The target is a TolC family protein from Gammaproteobacteria, possibly just one domain of it. The site lies on its helices, where a hydrophobic patch sits beside a stretch rich in charged side chains. The binder is an antibody Fv. All structures and binding outcomes here are computed predictions, and none comes from an assay.

Target sequence: MVMSISVPLGTRRRSAYSVSEVDYELSALKSRREAQMLELNQELFGVYQQLRQAQLEVTSVRERQLPKAEQAMNQSRRGFEEGRFSYLALSQAQKTLFDLREREVESAALYLRLLVEADRLT

Starting design: VH: EVQLVESGAEVKKPGSSVKVSCKASGGNFNRYIFSWVRQAPGQGLEWMGGINPLFGTVNYAQKFQGRVTITADRSTSTVYMELSGLRSEDTAVYYCARGPVIGLTTGFELWGRGTLVTVSS VL: QSVLTQPPSASGTPGQRVTISCSGSSSNIGDFYVYWYQQLPGTAPKLLIYRNNNRPSGVPDRFSGSKSGTSASLAISGLRSEDEADYYCATWDIPLDAWVFGGGTKLTVL

In silico complex, binder last:
Amino acid sequence: MVMSISVPLGTRRRSAYSVSEVDYELSALKSRREAQMLELNQELFGVYQQLRQAQLEVTSVRERQLPKAEQAMNQSRRGFEEGRFSYLALSQAQKTLFDLREREVESAALYLRLLVEADRLT
Amino acid sequence: EVQLVESGAEVKKPGSSVKVSCKASGGNFNRYIFSWVRQAPGQGLEWMGGINPLFGTVNYAQKFQGRVTITADRSTSTVYMELSGLRSEDTAVYYCARGPVIGLTTGFELWGRGTLVTVSS
Amino acid sequence: QSVLTQPPSASGTPGQRVTISCSGSSSNIGDFYVYWYQQLPGTAPKLLIYRNNNRPSGVPDRFSGSKSGTSASLAISGLRSEDEADYYCATWDIPLDAWVFGGGTKLTVL
């Protein structure tokens, strides 16, 4: 709906229109600054969300999964050496431990890269 | 030089609050989780809680839930612990300690020298 | 009372080997890495052993850690007078959702 369009009238109106023109330009500059800040905030928010996910992954692997996998591997090795478990059982425990250590390294590396990116954006 | 420096010793009355600071120097503040651990005279170590300063996320020991507040100021690389409703059994040395968010160690690998908080009438 | 039980004291003579035990449960030592801290008289604790059996840089190899089931052990070989200190085990505990320390062991070097 395009109604109530202001039209400058007379000398006092023209002065008001000139002031209104300056106010419009200031508002446009503020809007552009706000749009730029929003874009930067969205990008930084994305990096912080990835950082949180990477921290949770590193913590879960390091504090919960690795201790259990190391204990399982040691138990499987002892059982194999004592003739109670097959080589397959030991091999599976070793693979699980290796895969978790790889995940730990990858998650930690991702966290560090994201931390550097967060520093760059701020 | 990498170190943690707590604020000075304090004497407080029962029912009051104390806020202890821990300034971290040397190293990247955002790479660590900071914890507060206290030790009453002649007693053992007791974990109170910790903070990830990057996110401001905290975890408190259940014993202190509701009485302790841990905060961080990344601009000054400082962690704070505020304990309210002080009692005589809160008399202790309060340590700040940190461990990496990433890396091979997840324990408390760096400790401050501690600050004594005495609660007496 | 800690959920991790340590003997309140231990002793030995210079050159001896001493062990300090730390007894827990499946919900702490059984599920998580164990850490050991040394506290020399009048000083802050210092990390001595991490992730069950690893030494930080600067810790002599006469200190060693181990874990079996729900128990952990710190061994000190070649005991020296400067080893006289309090020793604490630590780990995470699921029910408490917290770090827990053992009650501590005062080691005396005779």

Numbering runs sequentially along each chain rather than by an antibody scheme. Binder residues are marked heavy or light, and unmarked residues are the target's. At the start, the heavy chain covers Y48, L51, V58, A108, Y111, L112 and L115, while the light chain faces E63, R64, K68, E70 and E104. R62 lies between them. Each candidate is built on the best design so far, the baseline, and compared with it.

## Candidate 1: heavy 102 and 104

The first candidate pairs heavy I102V with heavy L104N, both in CDR-H3. The isoleucine sits against V58, A108, Y111 and L112, while the leucine only grazes R62 and E104.

The predicted consequence is greatly strengthened binding, and this becomes the baseline. Valine keeps the same partners, asparagine makes no lasting contact, and light Y33 now reaches R62. The smaller side chain may seat the loop better, or asparagine may suit a little-buried position near charges. The pair does not separate these explanations.

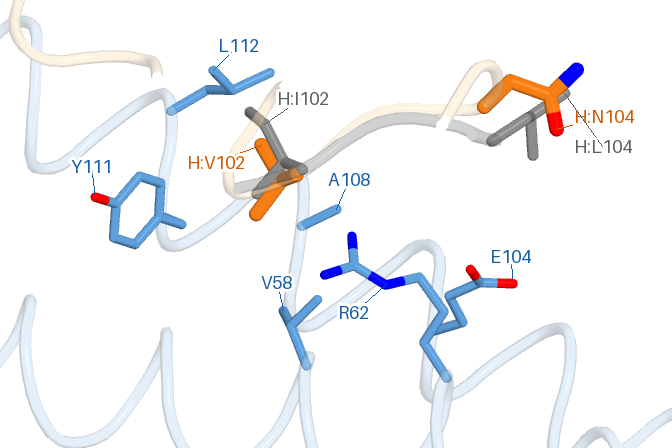
Heavy I102V and L104N beside V58, R62, E104, A108, Y111 and L112, with old side chains gray, new ones orange and target residues blue. The close-ups each come from a single predicted structure, whose polar contacts are dashed; the description keeps to bonds found in a majority of the models.

## Candidate 2: light 31 and 33

Light D31Y and light Y33A both fall in CDR-L1. In the baseline, the aspartate forms a salt bridge with K68, and the tyrosine lies across R62, L66, P67 and E70, hydrogen bonding to the last.

The binder ends up binding far worse in the prediction, and both are dropped. No reliable pose emerges, so there are no new contacts to read. Removing a charge pair and a broad aromatic surface together probably leaves this loop little to hold.

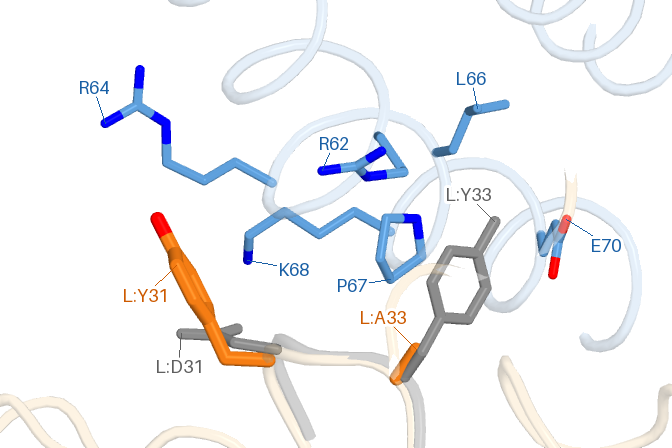
Light D31Y and Y33A, laid onto the baseline pose, near R62, R64, L66, P67, K68 and E70.

## Candidate 3: light 51

Light R51G removes the CDR-L2 side chain that forms a salt bridge with E104.

This substitution should make binding much weaker, so the arginine stays. Glycine has no persistent contact with the target, and light Y33 slips off R62. As the only change, it shows that the arginine matters in the model, most likely through its pairing with E104.

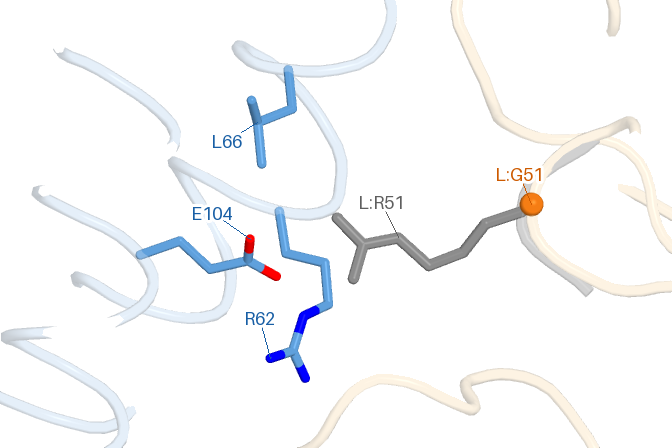
Light R51G with R62, L66 and E104.

## Candidate 4: heavy 54 and 102

Heavy L54F enlarges a CDR-H2 residue resting on Y48. Alongside it, heavy V102I restores isoleucine against V58, A108, Y111 and L112.

Predicted affinity decreases relative to the baseline, which stands. Phenylalanine extends to L51 and L115, but isoleucine loses A108 and light Y33 loses R62. The extra methyl may shift CDR-H3, though either substitution could be responsible. The wider reach of the aromatic ring does not yield a net gain here.

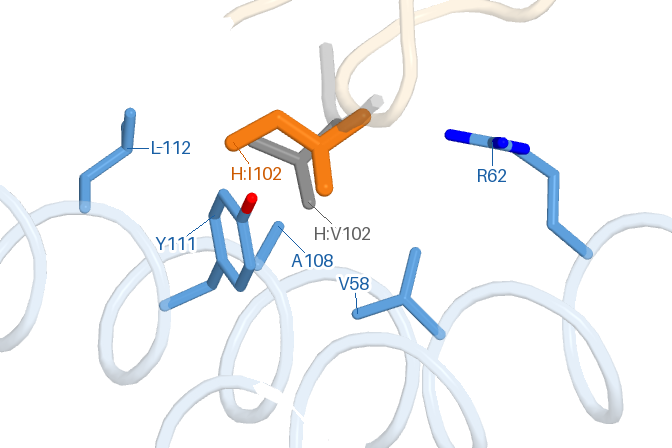
Heavy V102I among V58, R62, A108, Y111 and L112.

## Candidate 5: light 31 and 51

Light D31G and light R51Y replace the residues that form salt bridges with K68 and E104, respectively.

This variant is predicted to be a far weaker binder than the baseline and is set aside. The model cannot place it with confidence. Neither replacement is charged, so the lost pairings are a plausible cause. Since losing light R51 alone was already costly, this says little about light D31.

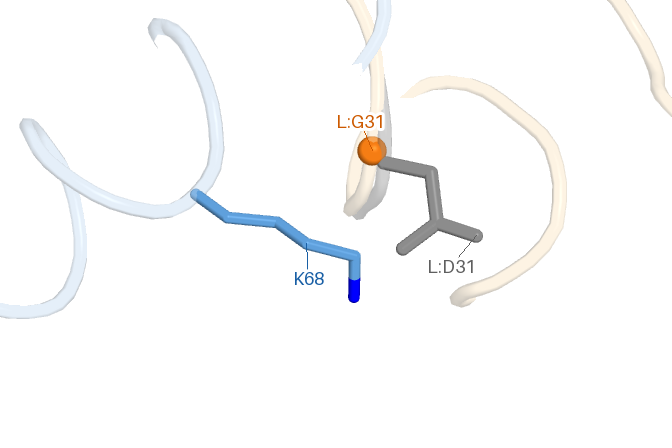
Light D31G, laid onto the baseline pose, beside K68.

## Candidate 6: light 32 and 33

Light F32Q replaces a ring that leans on E63. Light Y33F removes the hydroxyl from the tyrosine that covers R62, L66, P67 and E70 and hydrogen bonds to E70.

The computed consequence is weakened binding, and neither is kept. Glutamine finds a hydrogen bond to the E63 backbone, and phenylalanine preserves the tyrosine's packing. However, the hydrogen bond to E70 goes, as does the salt bridge from light D31 to K68. The new bond apparently does not repay these losses.

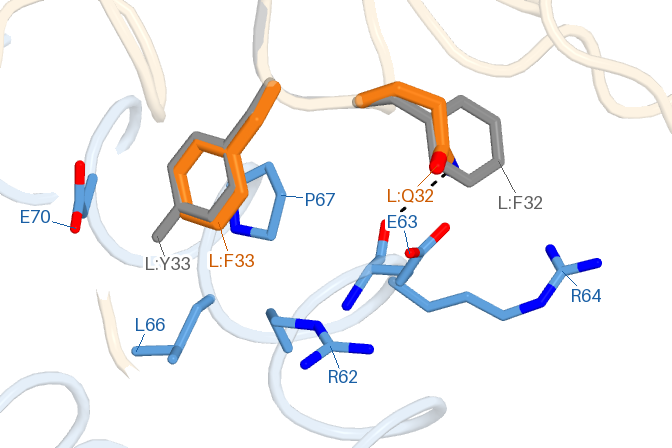
Light F32Q and Y33F with R62, E63, R64, L66, P67 and E70.

## Candidate 7: heavy 99

Heavy G99R puts a long, positive side chain at a CDR-H3 position that has no regular contact with the target.

The binder ends up binding better in the model, and this becomes the baseline. The arginine forms a salt bridge with E63, and the backbone of heavy V102 gains a hydrogen bond to R62. Light Y33 leaves R62, and light R51 now sits close to that like charge. The new polar contacts seem to outweigh those costs.

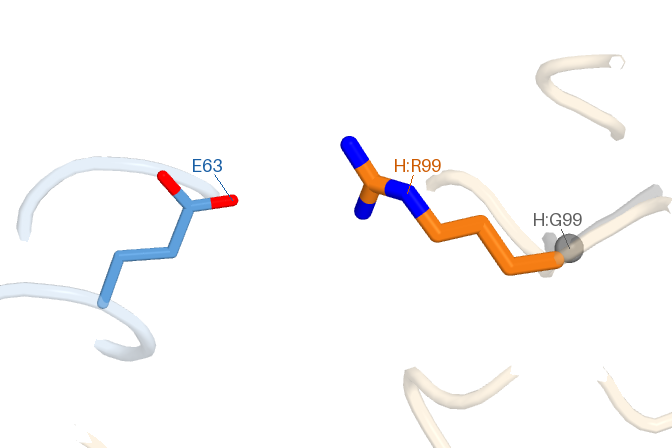
Heavy G99R with E63.

## Candidate 8: heavy 103 and light 33

Heavy G103D adds a side chain where the CDR-H3 backbone hydrogen bonds to R62. Light Y33V shrinks the residue that covers L66, P67 and E70 and hydrogen bonds to E70.

Adding these should make binding far weaker, and the baseline is unchanged. The prediction settles on no dependable pose. An aspartate near R62 looks attractive, but the loop may need glycine's small size or backbone freedom. Losing the tyrosine could equally explain the result.

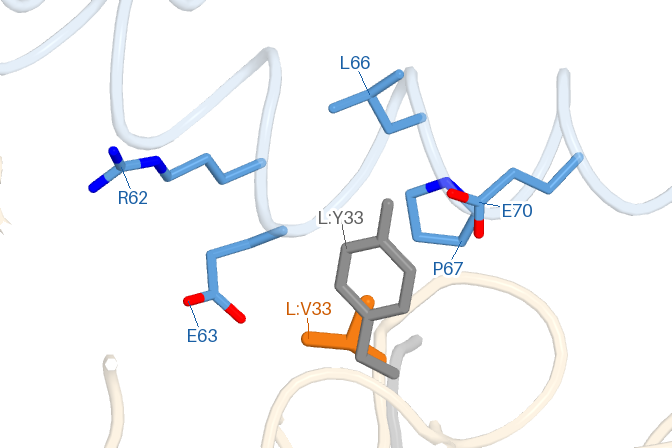
Light Y33V with R62, E63, L66, P67 and E70.

## Candidate 9: heavy 102

Heavy V102L is made alone. The valine nestles among V58, A108, Y111 and L112, with its backbone hydrogen bonded to R62.

Modelled affinity falls sharply relative to the baseline, so valine stays. Leucine touches the same hydrophobic residues but loses the backbone bond. Heavy R31 comes off L112 and heavy V101 off Q55, although light F32 picks up R64. The pocket appears to be sized for valine, with a longer side chain displacing its neighbours.

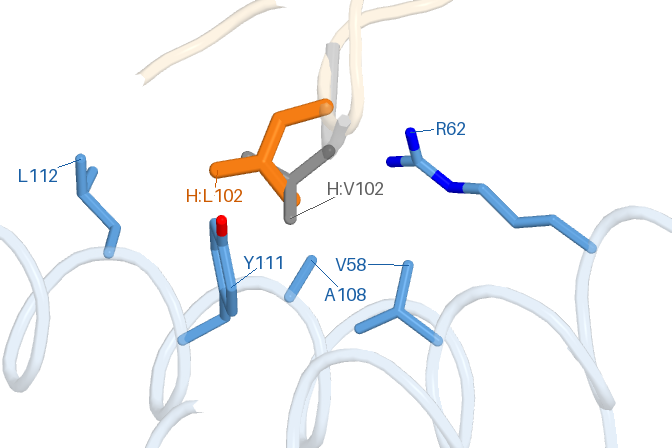
Heavy V102L among V58, R62, A108, Y111 and L112.

## Candidate 10: light 95

Light P95S changes a CDR-L3 proline that has no sustained contact with the target.

This variant is much the same as the baseline in predicted binding and is not carried forward. Serine also stays clear of the target, which suggests that the interface does not rely on this proline's rigidity.

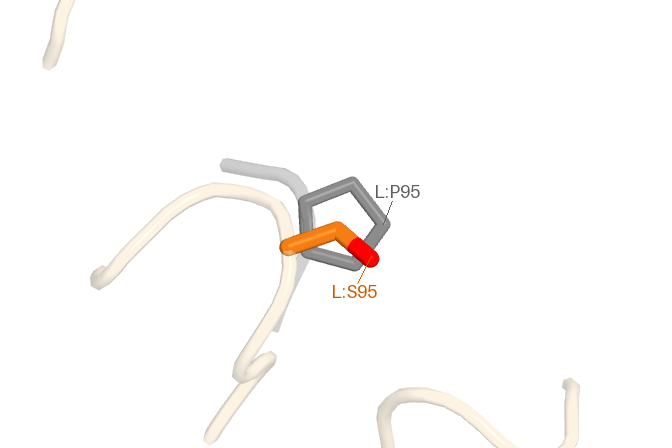
Light P95S, with no target residue near enough to draw.

## Candidate 11: heavy 102 and 104

Heavy V102I and heavy N104L return both positions to their starting residues, now alongside heavy R99. The valine fills the hydrophobic pocket and bonds through its backbone to R62, while the asparagine just brushes R62 and E104.

The predicted consequence is weakened binding, and the baseline holds. Isoleucine keeps the pocket contacts but not the backbone bond, leucine has no stable partner, and light F32 loses E63. This fits a preference for valine at heavy 102, while leaving the role of heavy 104 unresolved.

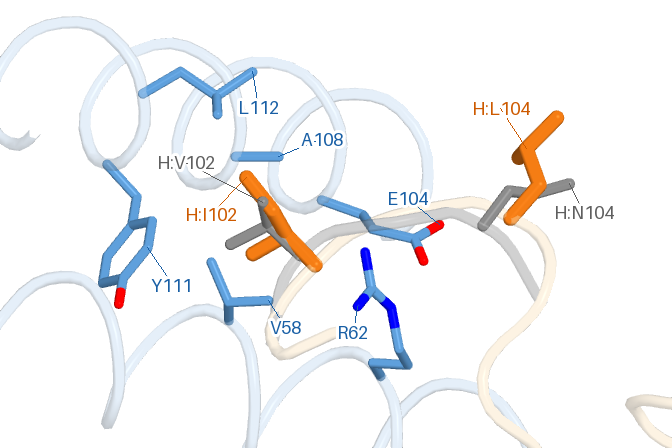
Heavy V102I and N104L with V58, R62, E104, A108, Y111 and L112.

## Candidate 12: heavy 104 and light 33

Heavy N104D puts a negative charge on a residue at the fringe of R62 and E104. Light Y33H replaces the tyrosine that spans L66, P67 and E70 and hydrogen bonds to E70.

The binder is expected to end up binding worse, so both are discarded. Aspartate makes no lasting contact. Histidine retains P67 and the hydrogen bond but gives up packing against L66 and E70. The smaller ring may cover too little, or the aspartate may be unwelcome near E104.

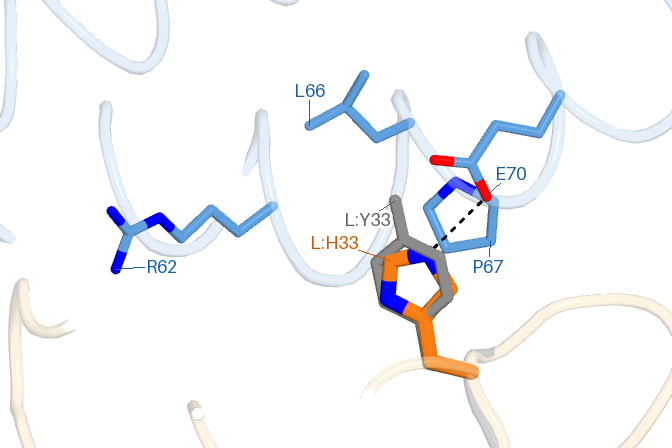
Light Y33H with R62, L66, P67 and E70.

## Candidate 13: heavy 52 and light 94

Heavy N52D changes a CDR-H2 residue that only skims Q55. Light I94D changes a CDR-L3 residue with no consistent target contact.

Adding these should make binding tighter, and the pair enters the baseline. Heavy D52 hydrogen bonds to Q55, light D94 forms a salt bridge with R64, and light F32 gains contact with R64. Each carboxylate finds a suitable partner from a previously underused position, so both may contribute, though neither is tested alone.

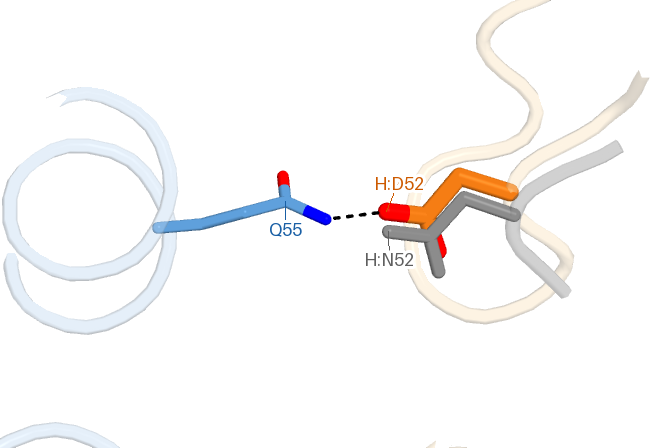
Heavy N52D with Q55.

## Candidate 14: heavy 99 and 103

Heavy R99Y replaces the arginine paired with E63, and heavy G103D replaces the glycine whose backbone bonds to R62.

Computed affinity drops far below the baseline, and neither is retained. No trustworthy pose is found. Tyrosine cannot supply the salt bridge, and both candidates carrying heavy D103 lack a clear pose. That casts suspicion on the aspartate, but each also changes another contacting residue.

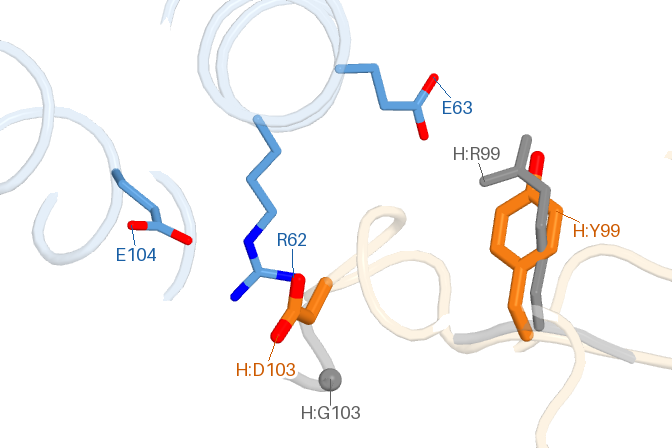
Heavy R99Y and G103D, laid onto the baseline pose, near R62, E63 and E104.

## What the target wants

The best design overall is candidate 13, carrying heavy N52D, G99R, I102V and L104N with light I94D. It is predicted to bind far better than the start, with a confidently modelled interface.

Final design: VH: EVQLVESGAEVKKPGSSVKVSCKASGGNFNRYIFSWVRQAPGQGLEWMGGIDPLFGTVNYAQKFQGRVTITADRSTSTVYMELSGLRSEDTAVYYCARRPVVGNTTGFELWGRGTLVTVSS VL: QSVLTQPPSASGTPGQRVTISCSGSSSNIGDFYVYWYQQLPGTAPKLLIYRNNNRPSGVPDRFSGSKSGTSASLAISGLRSEDEADYYCATWDDPLDAWVFGGGTKLTVL

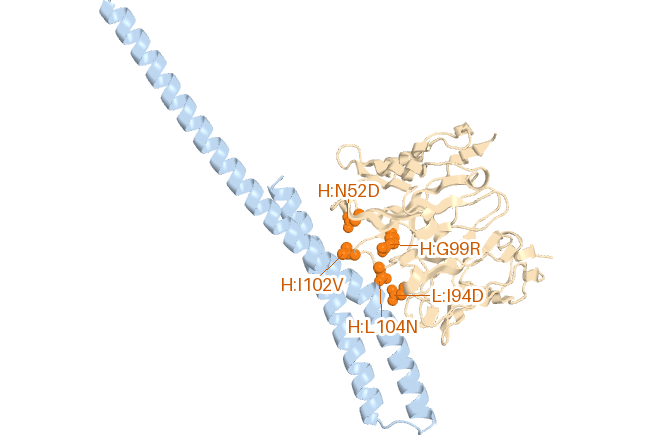
The whole final complex, with the target pale blue, the binder pale orange and side chains that differ from the start as orange spheres.

The predictions favor a compact hydrophobic residue, valine, at heavy 102, set among V58, A108, Y111 and L112. The backbone there and at heavy G103 hydrogen bonds to R62. Heavy L54, F55 and V101 provide further nonpolar cover over Y48, L51 and Y111.

Around that core, they favor complementary polar groups. Arginines at light 51 for E104 and heavy 99 for E63 have the clearest support, each from a single substitution. Aspartates at heavy 52 for Q55 and light 94 for R64 are supported as a pair. Light Y33 offers both a broad ring over L66 and P67 and a hydroxyl for E70, with light D31 beside K68 and light F32 on E63 and R64.

The clearest things to avoid are leucine at heavy 102 and stripping the side chain from light 51. The predictions also lean against isoleucine at heavy 102, aspartate at heavy 103 and replacing light D31, F32 or Y33, although those changes are only seen in combination with others.